The target was a bacterial DUF5615 domain-containing protein, possibly just one domain of it. The site was a helical surface mixing hydrophobic and charged side chains, bordered by loops and strands.

Target sequence: MRFIADVNIPQLLITRLIDLDHNVLDIKKHNLEISDIEIIKIAKKESRVILTRDKDYIILVQFPRYQVPIIAIRLINQTDTQYITSKVLEFIKNNKESIILNSLTVIRENAATSYQYPL

Starting nanobody: QVQLQESGGGLVQPGGSLRLSCAASGLTSSIYFVGWFRQAPGKEREFVAMIRWRTGRTDYADSVKGRFTISRDNGKNTVYLQMDSLKPEDTAVYYCAAFTVGDEITPGRLVSGSWGQGTQVTVSS

The two are predicted to dock like this:
Amino acid sequence: MRFIADVNIPQLLITRLIDLDHNVLDIKKHNLEISDIEIIKIAKKESRVILTRDKDYIILVQFPRYQVPIIAIRLINQTDTQYITSKVLEFIKNNKESIILNSLTVIRENAATSYQYPL
Amino acid sequence: QVQLQESGGGLVQPGGSLRLSCAASGLTSSIYFVGWFRQAPGKEREFVAMIRWRTGRTDYADSVKGRFTISRDNGKNTVYLQMDSLKPEDTAVYYCAAFTVGDEITPGRLVSGSWGQGTQVTVSS
């Protein structure tokens, strides 16, 4: 799959996705001041899934024009990069690409929920 | 209970400016962002601008970027929308809204929002 990683995504997760032959656009390497709307535009243009730790995208996709594939990482422990990485990789491994590419996915400790578009 | 009151709408000529205010009461630490939205007759409500409550980080719809500026008063629970270089297509009812994101796993309850009653902006020669 093709991803765009928001500035707060752990480098370990980015590295593991690349090692699994995914294409990852790392925002940290390009523009730290980029807005969420600009990230959505890139995701649409380049057919990328947004990886984010922020709630902004959860709210923005309530509006149809901003609906793009998103994996929102909403774990309580946001400092354990190995834990975060394993939770995200486990989700990607165990779920169909076609579901991920048409959903807002929210990853929590007890569940990963994919909300299929339209919402 | 969050309550939002918009003001500052009116009639203005193309190229003109208006400043909208949103007076908020009852905001809690759970509010994630406050934003401006608009709805023209016969159209869906659309996003205009938002500000993250804790960080002050802002974002804008493409149609208003460079012309509109969202801001907040540091000492008051007031959010502003400075609207410059107004065009007829900016004519709409403008709404202020405050949002939280919950832990709810049930569809349709992931996001909770409070909305103001709206203020009319009309851009006409």
């Amino acid at each position: 799959m093709r991803f765009i990683a928001d500035v707060n995504i752990p480098q370990l997760l980015i590295t593991r996705l690349i090692d699994l032959d995914h294409n990852v656009l790392d925002i940290k390497k390009h523009n730290l001041e980029i807005s969420d709307i600009e990230i959505i535009k890139i995701a649409k243009k380049e057919s990328r899934v947004i990886l984010t730790r922020d709630k902004d995208y959860i709210i923005l996709v309530q509006f149809p024009r901003y609906q793009v594939p998103i994996i929102a990482i909403r774990l309580i422990n946001q400092t354990d990069t190995q834990y975060i990485t394993s939770k995200v990789l486990e989700f990607i491994k165990n779920n169909k690409e076609s579901i991920i590419l048409n959903s807002l996915t929210v990853i929590r400790e007890n569940a990963a929920t994919s909300y299929q578009y339209p919402l | 209970q969050v309550q939002l009151q918009e003001s500052g709408g009116g009639l203005v000529q193309p190229g003109g400016s208006l400043r909208l205010s949103c007076a908020a009461s009852g905001l809690t630490s759970s509010i994630y962002f406050v934003g401006w939205f608009r709805q023209a007759p016969g159209k869906e409500r659309e996003f205009v601008a938002m500000i993250r409550w804790r960080t002050g980080r802002t974002d804008y719809a493409d149609s208003v970027k460079g012309r509109f500026t969202i801001s907040r008063d540091n000492g008051k629970n007031t959010v502003y929308l400075q609207m410059d270089s107004l065009k007829p297509e900016d004519t709409a009812v403008y709404y202020c809204a405050a949002f939280t994101v919950g832990d709810e796993i049930t569809p349709g309850r992931l996001v909770s929002g409070s909305w103001g009653q709206g203020t009319q902006v009309t851009v006409s020669s």

All structures and binding effects here were computational predictions, not measurements. Numbering is sequential along each chain, with no antibody scheme. Substituted residues are always the binder's, and the partners they contact are the target's.

The first design was p.Tyr32Arg+p.Phe33Ile+p.Glu104Ser. In CDR1, Tyr32 had packed against and hydrogen-bonded to target Lys55 and Asp56, and Phe33 had rested on Ile59. In CDR3, Glu104 had made backbone hydrogen bonds to Arg108 and Tyr115. The prediction flagged an affinity gain, and this became the current lead. Arg32 formed salt bridges with Asp54 and Asp56, Ile33 reached both Ile59 and Leu60, and Ser104 only grazed Arg108. Matching the acidic pair with a positive charge plausibly helped, though no substitution was isolated.

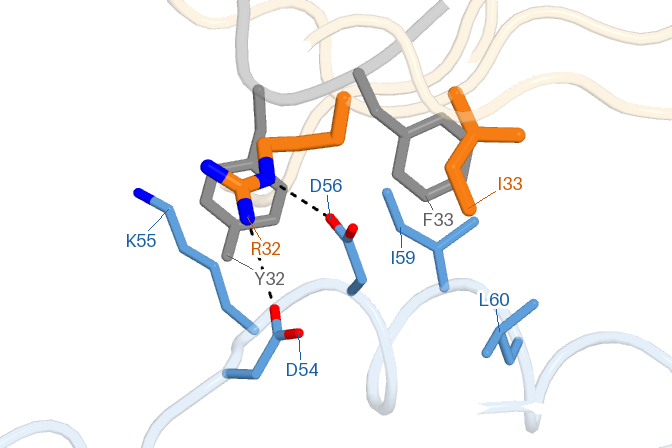
The old (gray) and new (orange) side chains of p.Tyr32Arg+p.Phe33Ile are shown with target Asp54, Lys55, Asp56, Ile59 and Leu60 (blue). Here and below, any dashes link polar atoms that lie close in one sampled model; only those that persist from model to model count as bonds in the text.

Next, p.Phe99Asp replaced a CDR3 ring that lay against target Ile59 and Phe63. Predicted affinity stood far below that of the current lead. The complex could not be modelled reliably, probably because a carboxylate is a poor partner for that hydrophobic surface.

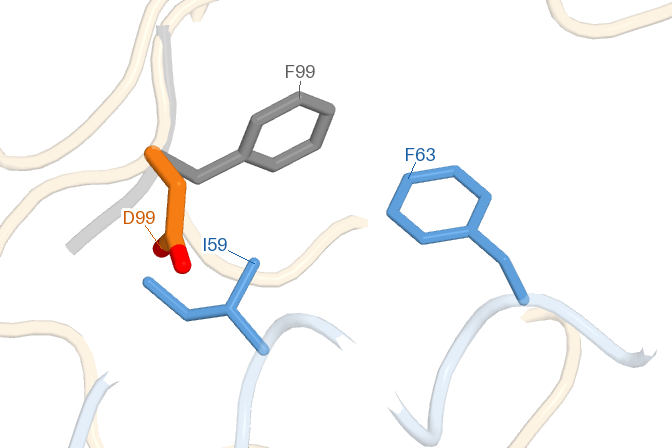
p.Phe99Asp is overlaid on the earlier pose, beside target Ile59 and Phe63.

In the current lead, Asp59 of CDR2 salt-bridged target Arg65, hydrogen-bonded to Tyr66 and packed against Ile37 and Tyr66, while CDR3's Gly102 brushed Arg108. When p.Asp59Ser+p.Gly102Ser went into the binder, modelled affinity fell sharply. Ser59 merely skimmed Asp36, and Ser102 added little. Losing the acid was the likelier cause, since the contacts at 102 hardly changed.

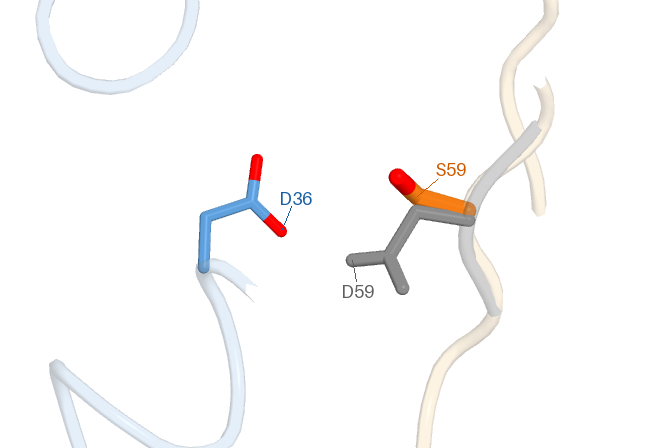
p.Asp59Ser is shown near target Asp36, with the old binder overlaid on the new pose.

Replacing the same well-connected aspartate and peripheral glycine, p.Asp59Leu+p.Gly102Lys made predicted binding much weaker. Leu59 had only glancing contact with target Ser35, Asp36 and Leu60, and Lys102 with Arg108. Hydrophobic bulk apparently could not stand in for the carboxylate, although a lysine near an arginine may also have hurt.

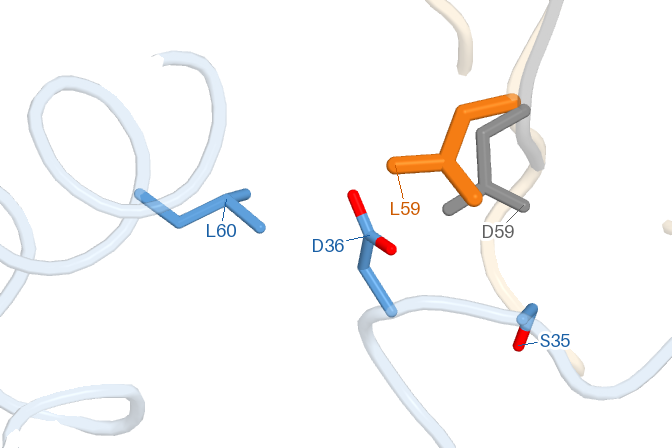
p.Asp59Leu is shown near target Ser35, Asp36 and Leu60, with the old binder overlaid on the new pose.

p.Ile105Tyr altered a CDR3 residue that packed against target Arg108 and made a backbone hydrogen bond to Tyr115. Computed affinity was diminished versus the current lead. Tyr105 kept both interactions and added a hydrogen bond to Arg108, so its own contacts did not explain the loss.

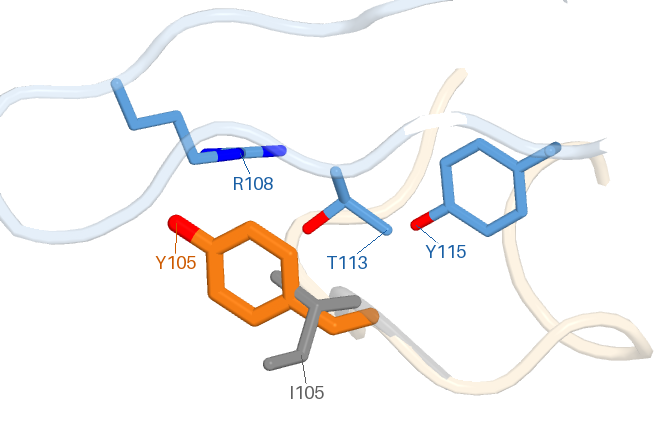
p.Ile105Tyr is shown with target Arg108, Thr113 and Tyr115.

The binder's Gly108, in CDR3, had no lasting contact with the target. With p.Gly108Asp, predicted binding came out about equal to the current lead's, and the substitution was not kept. The aspartate found no partner either, which probably explained the tolerance.

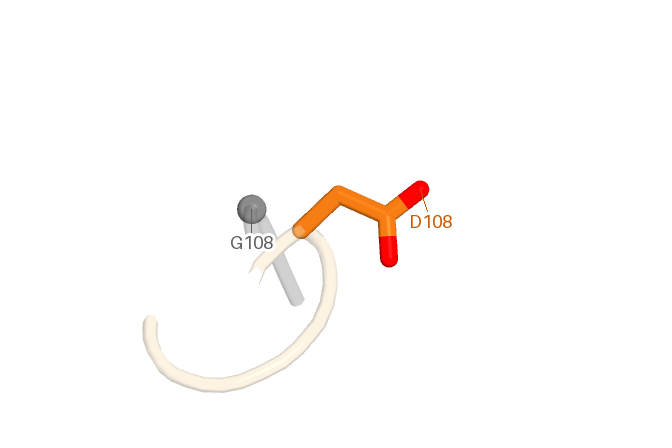
p.Gly108Asp is shown with no target residue close enough to draw.

p.Asp59Asn removed the charge from the residue that engaged target Ile37, Arg65 and Tyr66, while preserving its size. The model flagged an affinity loss. Asn59 hydrogen-bonded to the backbone of Asp36 and Ile37 instead, and elsewhere the salt bridge from binder Arg32 to target Asp54 disappeared. This single substitution suggested that negative charge mattered at 59.

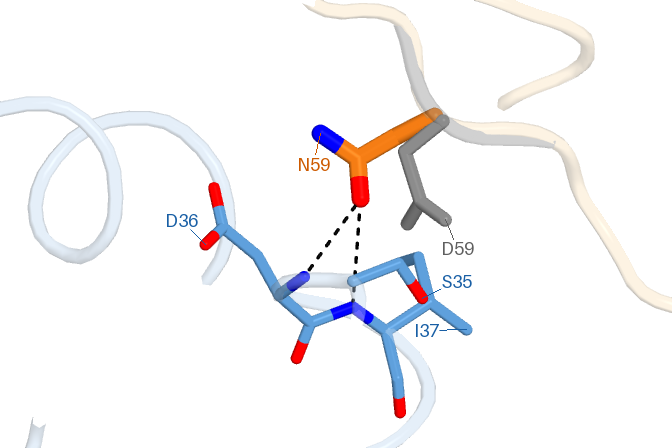
p.Asp59Asn is shown near target Ser35, Asp36 and Ile37, with the old binder overlaid on the new pose.

p.Arg32Lys+p.Ile105Leu exchanged the arginine bridging target Asp54 and Asp56 and the isoleucine touching Arg108 and Tyr115. Expected affinity afterwards stood well below the current lead's. Lys32 retained only packing on Ile59, and Leu105 lost steady contact. Lysine may lack the geometry with which arginine's guanidinium group spans two acids, but either change could have been responsible.

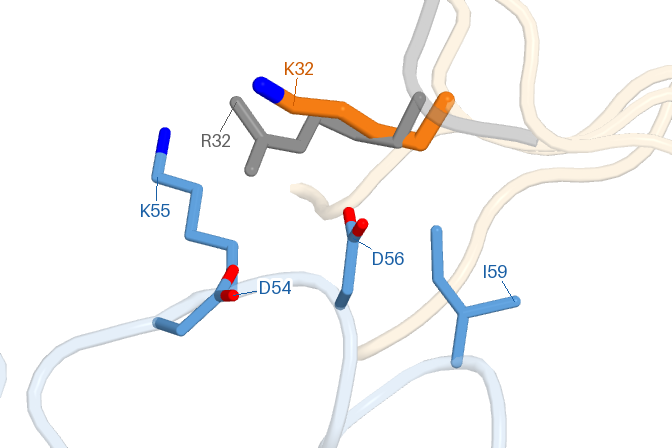
p.Arg32Lys is shown with target Asp54, Lys55, Asp56 and Ile59.

p.Asp59Tyr+p.Val101Glu took away the acid paired with target Arg65 and a CDR3 valine resting on Lys55 and Ile59. Once both were in, predicted affinity dropped steeply, and no dependable pose emerged. The missing acid, the bulky ring or a new charge beside the target's Ile59 could each have contributed.

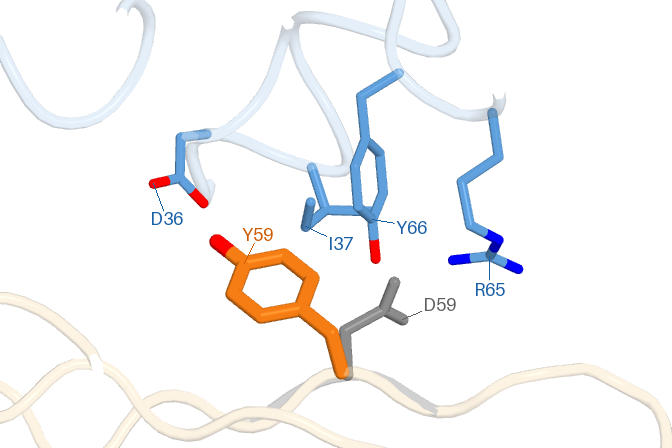
p.Asp59Tyr is overlaid on the earlier pose, beside target Asp36, Ile37, Arg65 and Tyr66.

p.Asp59Glu+p.Val101Gly+p.Ser104Asp changed those same two residues, plus the serine that grazed target Arg108. It made essentially no difference to modelled binding and was not carried forward. The pose shifted: Glu59 hydrogen-bonded to the backbone of Asp36 and Ile37, despite the like charge of Asp36, while Gly101 and Asp104 made only faint contact. This again fitted a preference for an acid at 59, though the Arg65 salt bridge itself seemed dispensable in this combination.

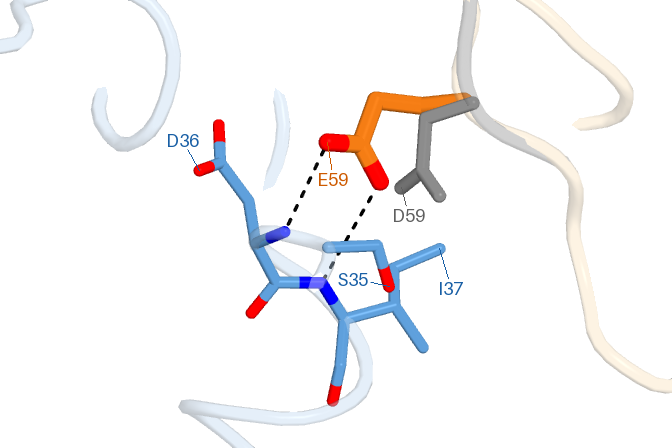
p.Asp59Glu is shown near target Ser35, Asp36 and Ile37, with the old binder overlaid on the new pose.

p.Arg52Phe replaced a CDR2 arginine that salt-bridged target Asp36. Predicted affinity improved, making this the current lead. Phe52 packed against Asp36, Ile37, Asp56 and Leu60. The ring probably covered the hydrophobic surface among those acids, which appeared to be worth more than the salt bridge.

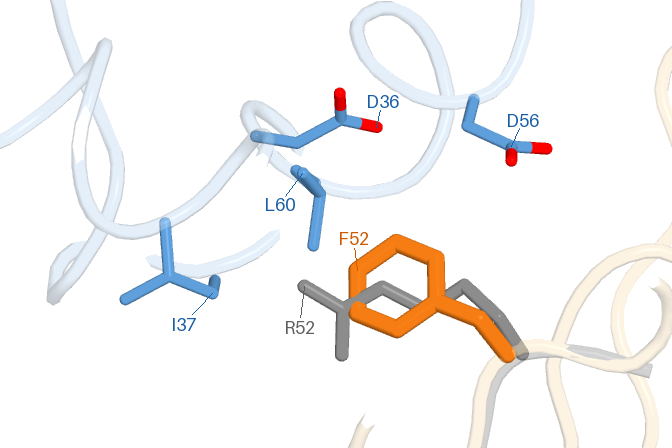
p.Arg52Phe is shown with target Asp36, Ile37, Asp56 and Leu60.

Then came p.Arg57Tyr+p.Val101Ala+p.Leu110Val. CDR2's Arg57 had hydrogen-bonded to the backbone of target Glu33 and touched Ser35. In CDR3, Val101 had covered Lys55, Ile58 and Ile59, and Leu110 had leaned on Tyr115. Computed binding came out much weaker than for the current lead. Tyr57 preserved the arginine's contacts, but Ala101 kept only Lys55 and Val110 lost its hold. Shortening both CDR3 side chains may have loosened the loop, although glycine at 101 had been tolerated in another combination.

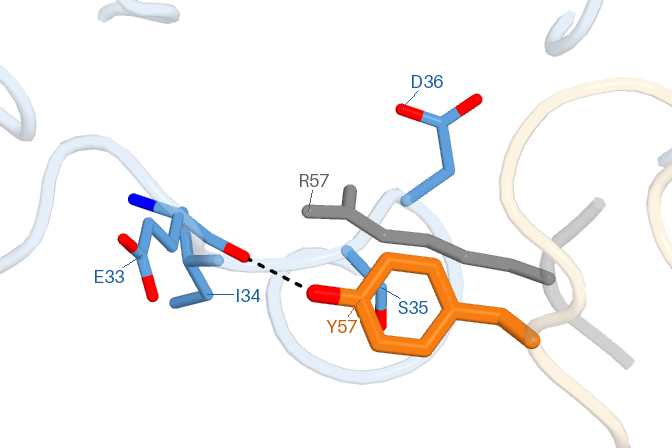
p.Arg57Tyr is shown with target Glu33, Ile34, Ser35 and Asp36.

p.Arg32Gln+p.Leu110Phe replaced the partner of target Asp54 and Asp56 and the leucine on Tyr115. The prediction flagged a large affinity loss. In a shifted pose, Gln32 touched only Ile59, and Phe110 moved over to Gln62 and Phe63. Those new contacts apparently did not make up for the lost salt bridges and displaced packing.

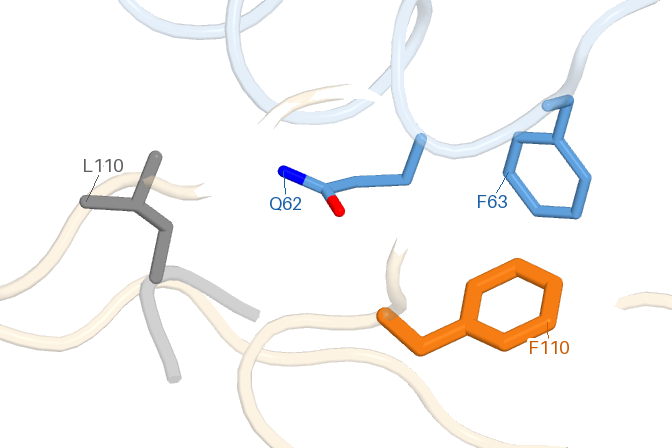
p.Leu110Phe is shown near target Gln62 and Phe63, with the old binder overlaid on the new pose.

p.Arg32Lys+p.Ile33Leu+p.Thr100Ser changed that arginine again, the isoleucine on target Ile59 and Leu60, and a CDR3 threonine that brushed Ile59. Modelled affinity ended up far below the current lead's. The binder sat differently, with Lys32 touching only Ile59, Leu33 moving to Phe63 and Ser100 making no steady contact. Lysine again missed both aspartates, a likely contributor, though not an isolated one.

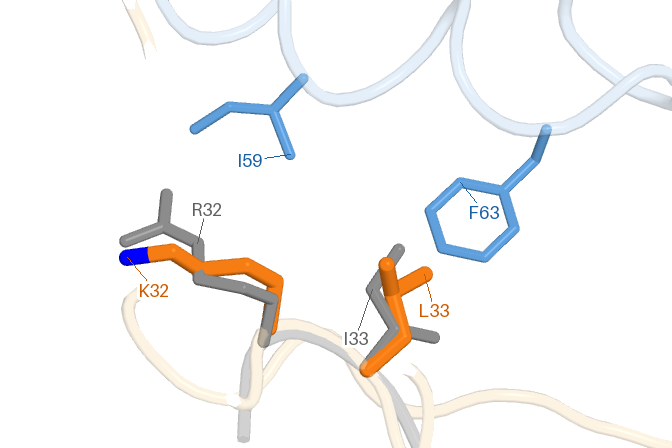
p.Arg32Lys+p.Ile33Leu is shown near target Ile59 and Phe63, with the old binder overlaid on the new pose.

Ser30 of CDR1 had no persistent target contact. When p.Ser30Asn was introduced, predicted affinity held, and the current lead stayed as it was. Asn30 also remained unengaged, so this swap presumably had little to influence.

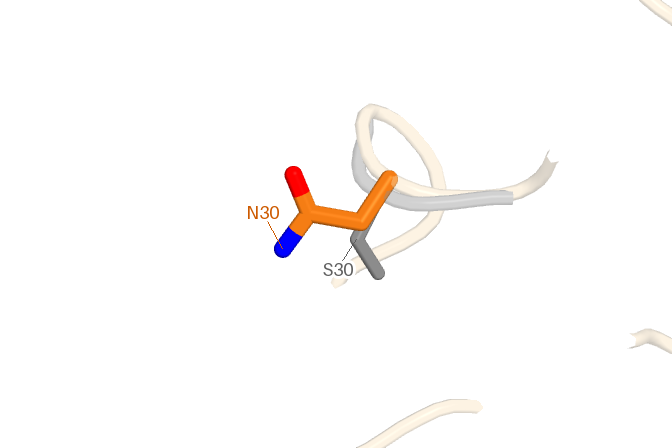
p.Ser30Asn is shown with no target residue within drawing range.

p.Met50Leu+p.Ile105Pro replaced a CDR2 methionine lying on target Leu60 and Tyr66, along with the isoleucine contacting Arg108 and Tyr115. The pair made predicted binding stronger and was carried into the current lead. Leu50 kept only Tyr66, and Pro105 only the backbone hydrogen bond to Tyr115. The sparser contacts did not explain the gain. Proline may have stiffened CDR3 in a useful shape, but neither substitution was tested alone.

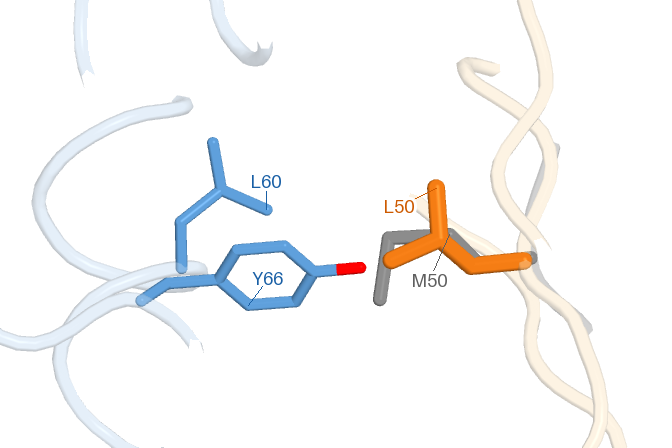
p.Met50Leu is shown with target Leu60 and Tyr66.

p.Val111Leu lengthened a CDR3 side chain nestled against target Ile58, Ile59 and Gln62. Expected affinity was greatly diminished versus the current lead. Leu111 touched only Gln62, and binder Pro105 lost its hydrogen bond to target Tyr115. The space probably fitted valine closely, so that leucine pushed the loop out of place.

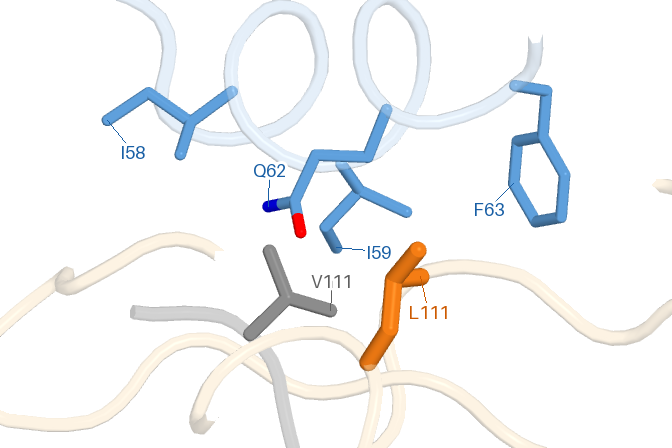
p.Val111Leu is shown with target Ile58, Ile59, Gln62 and Phe63.

p.Arg32Ser+p.Pro107Ala+p.Leu110Pro removed the arginine bridging target Asp54 and Asp56, a CDR3 proline on Tyr115, and the leucine on Ile58 and Tyr115. Modelled binding came out far weaker than for the current lead. Ser32 hardly reached the target and Ala107 lost steady contact, while Pro110 kept both partners. The missing salt bridges and packing at 107 were therefore the likelier causes.

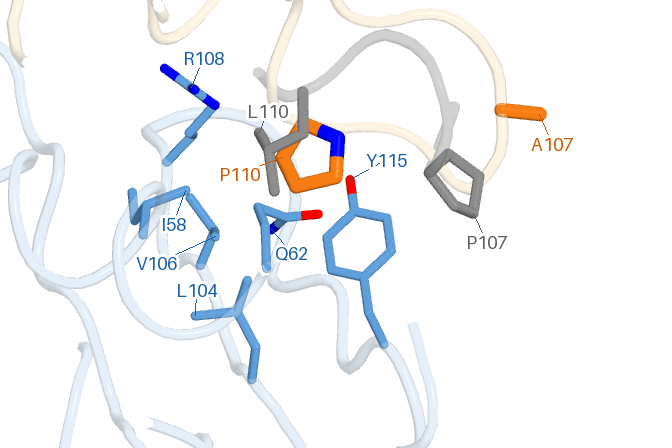
p.Pro107Ala+p.Leu110Pro is shown with target Ile58, Gln62, Leu104, Val106, Arg108 and Tyr115.

The best design overall carried p.Tyr32Arg+p.Phe33Ile+p.Met50Leu+p.Arg52Phe+p.Glu104Ser+p.Ile105Pro. It had a confidently modelled interface and was predicted to bind far better than the starting nanobody.

Final sequence: QVQLQESGGGLVQPGGSLRLSCAASGLTSSIRIVGWFRQAPGKEREFVALIFWRTGRTDYADSVKGRFTISRDNGKNTVYLQMDSLKPEDTAVYYCAAFTVGDSPTPGRLVSGSWGQGTQVTVSS

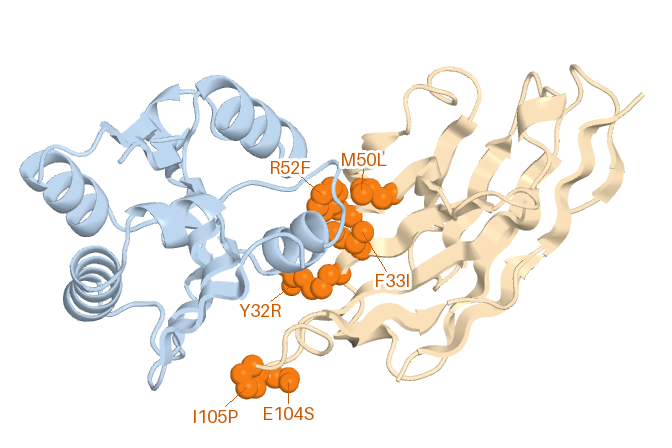
The final complex is shown with the target pale blue, the binder pale orange and the side chains that differ from the start as orange spheres.

The predictions favored a fitted hydrophobic core. Binder Phe52 covered target Ile37 and Leu60, Phe99 covered Ile59 and Phe63, and compact Val111 sat against Ile58, Ile59 and Gln62; single substitutions supported all three. Ile33 and Leu50 added packing, and Pro105, Pro107 and Leu110 held CDR3 against target Tyr115, with less direct evidence for each.

Around that core, they favored two charges: arginine at binder position 32, facing target Asp54 and Asp56, and an acid at 59, where aspartate met Arg65 and Tyr66. Every replacement of Arg32 accompanied a large predicted loss, though always alongside other changes. They disfavored a neutral residue at 59, an acid at 99, tyrosine at 105 and extra length at 111, while the swaps at 30 and 108, away from the interface, offered no gain.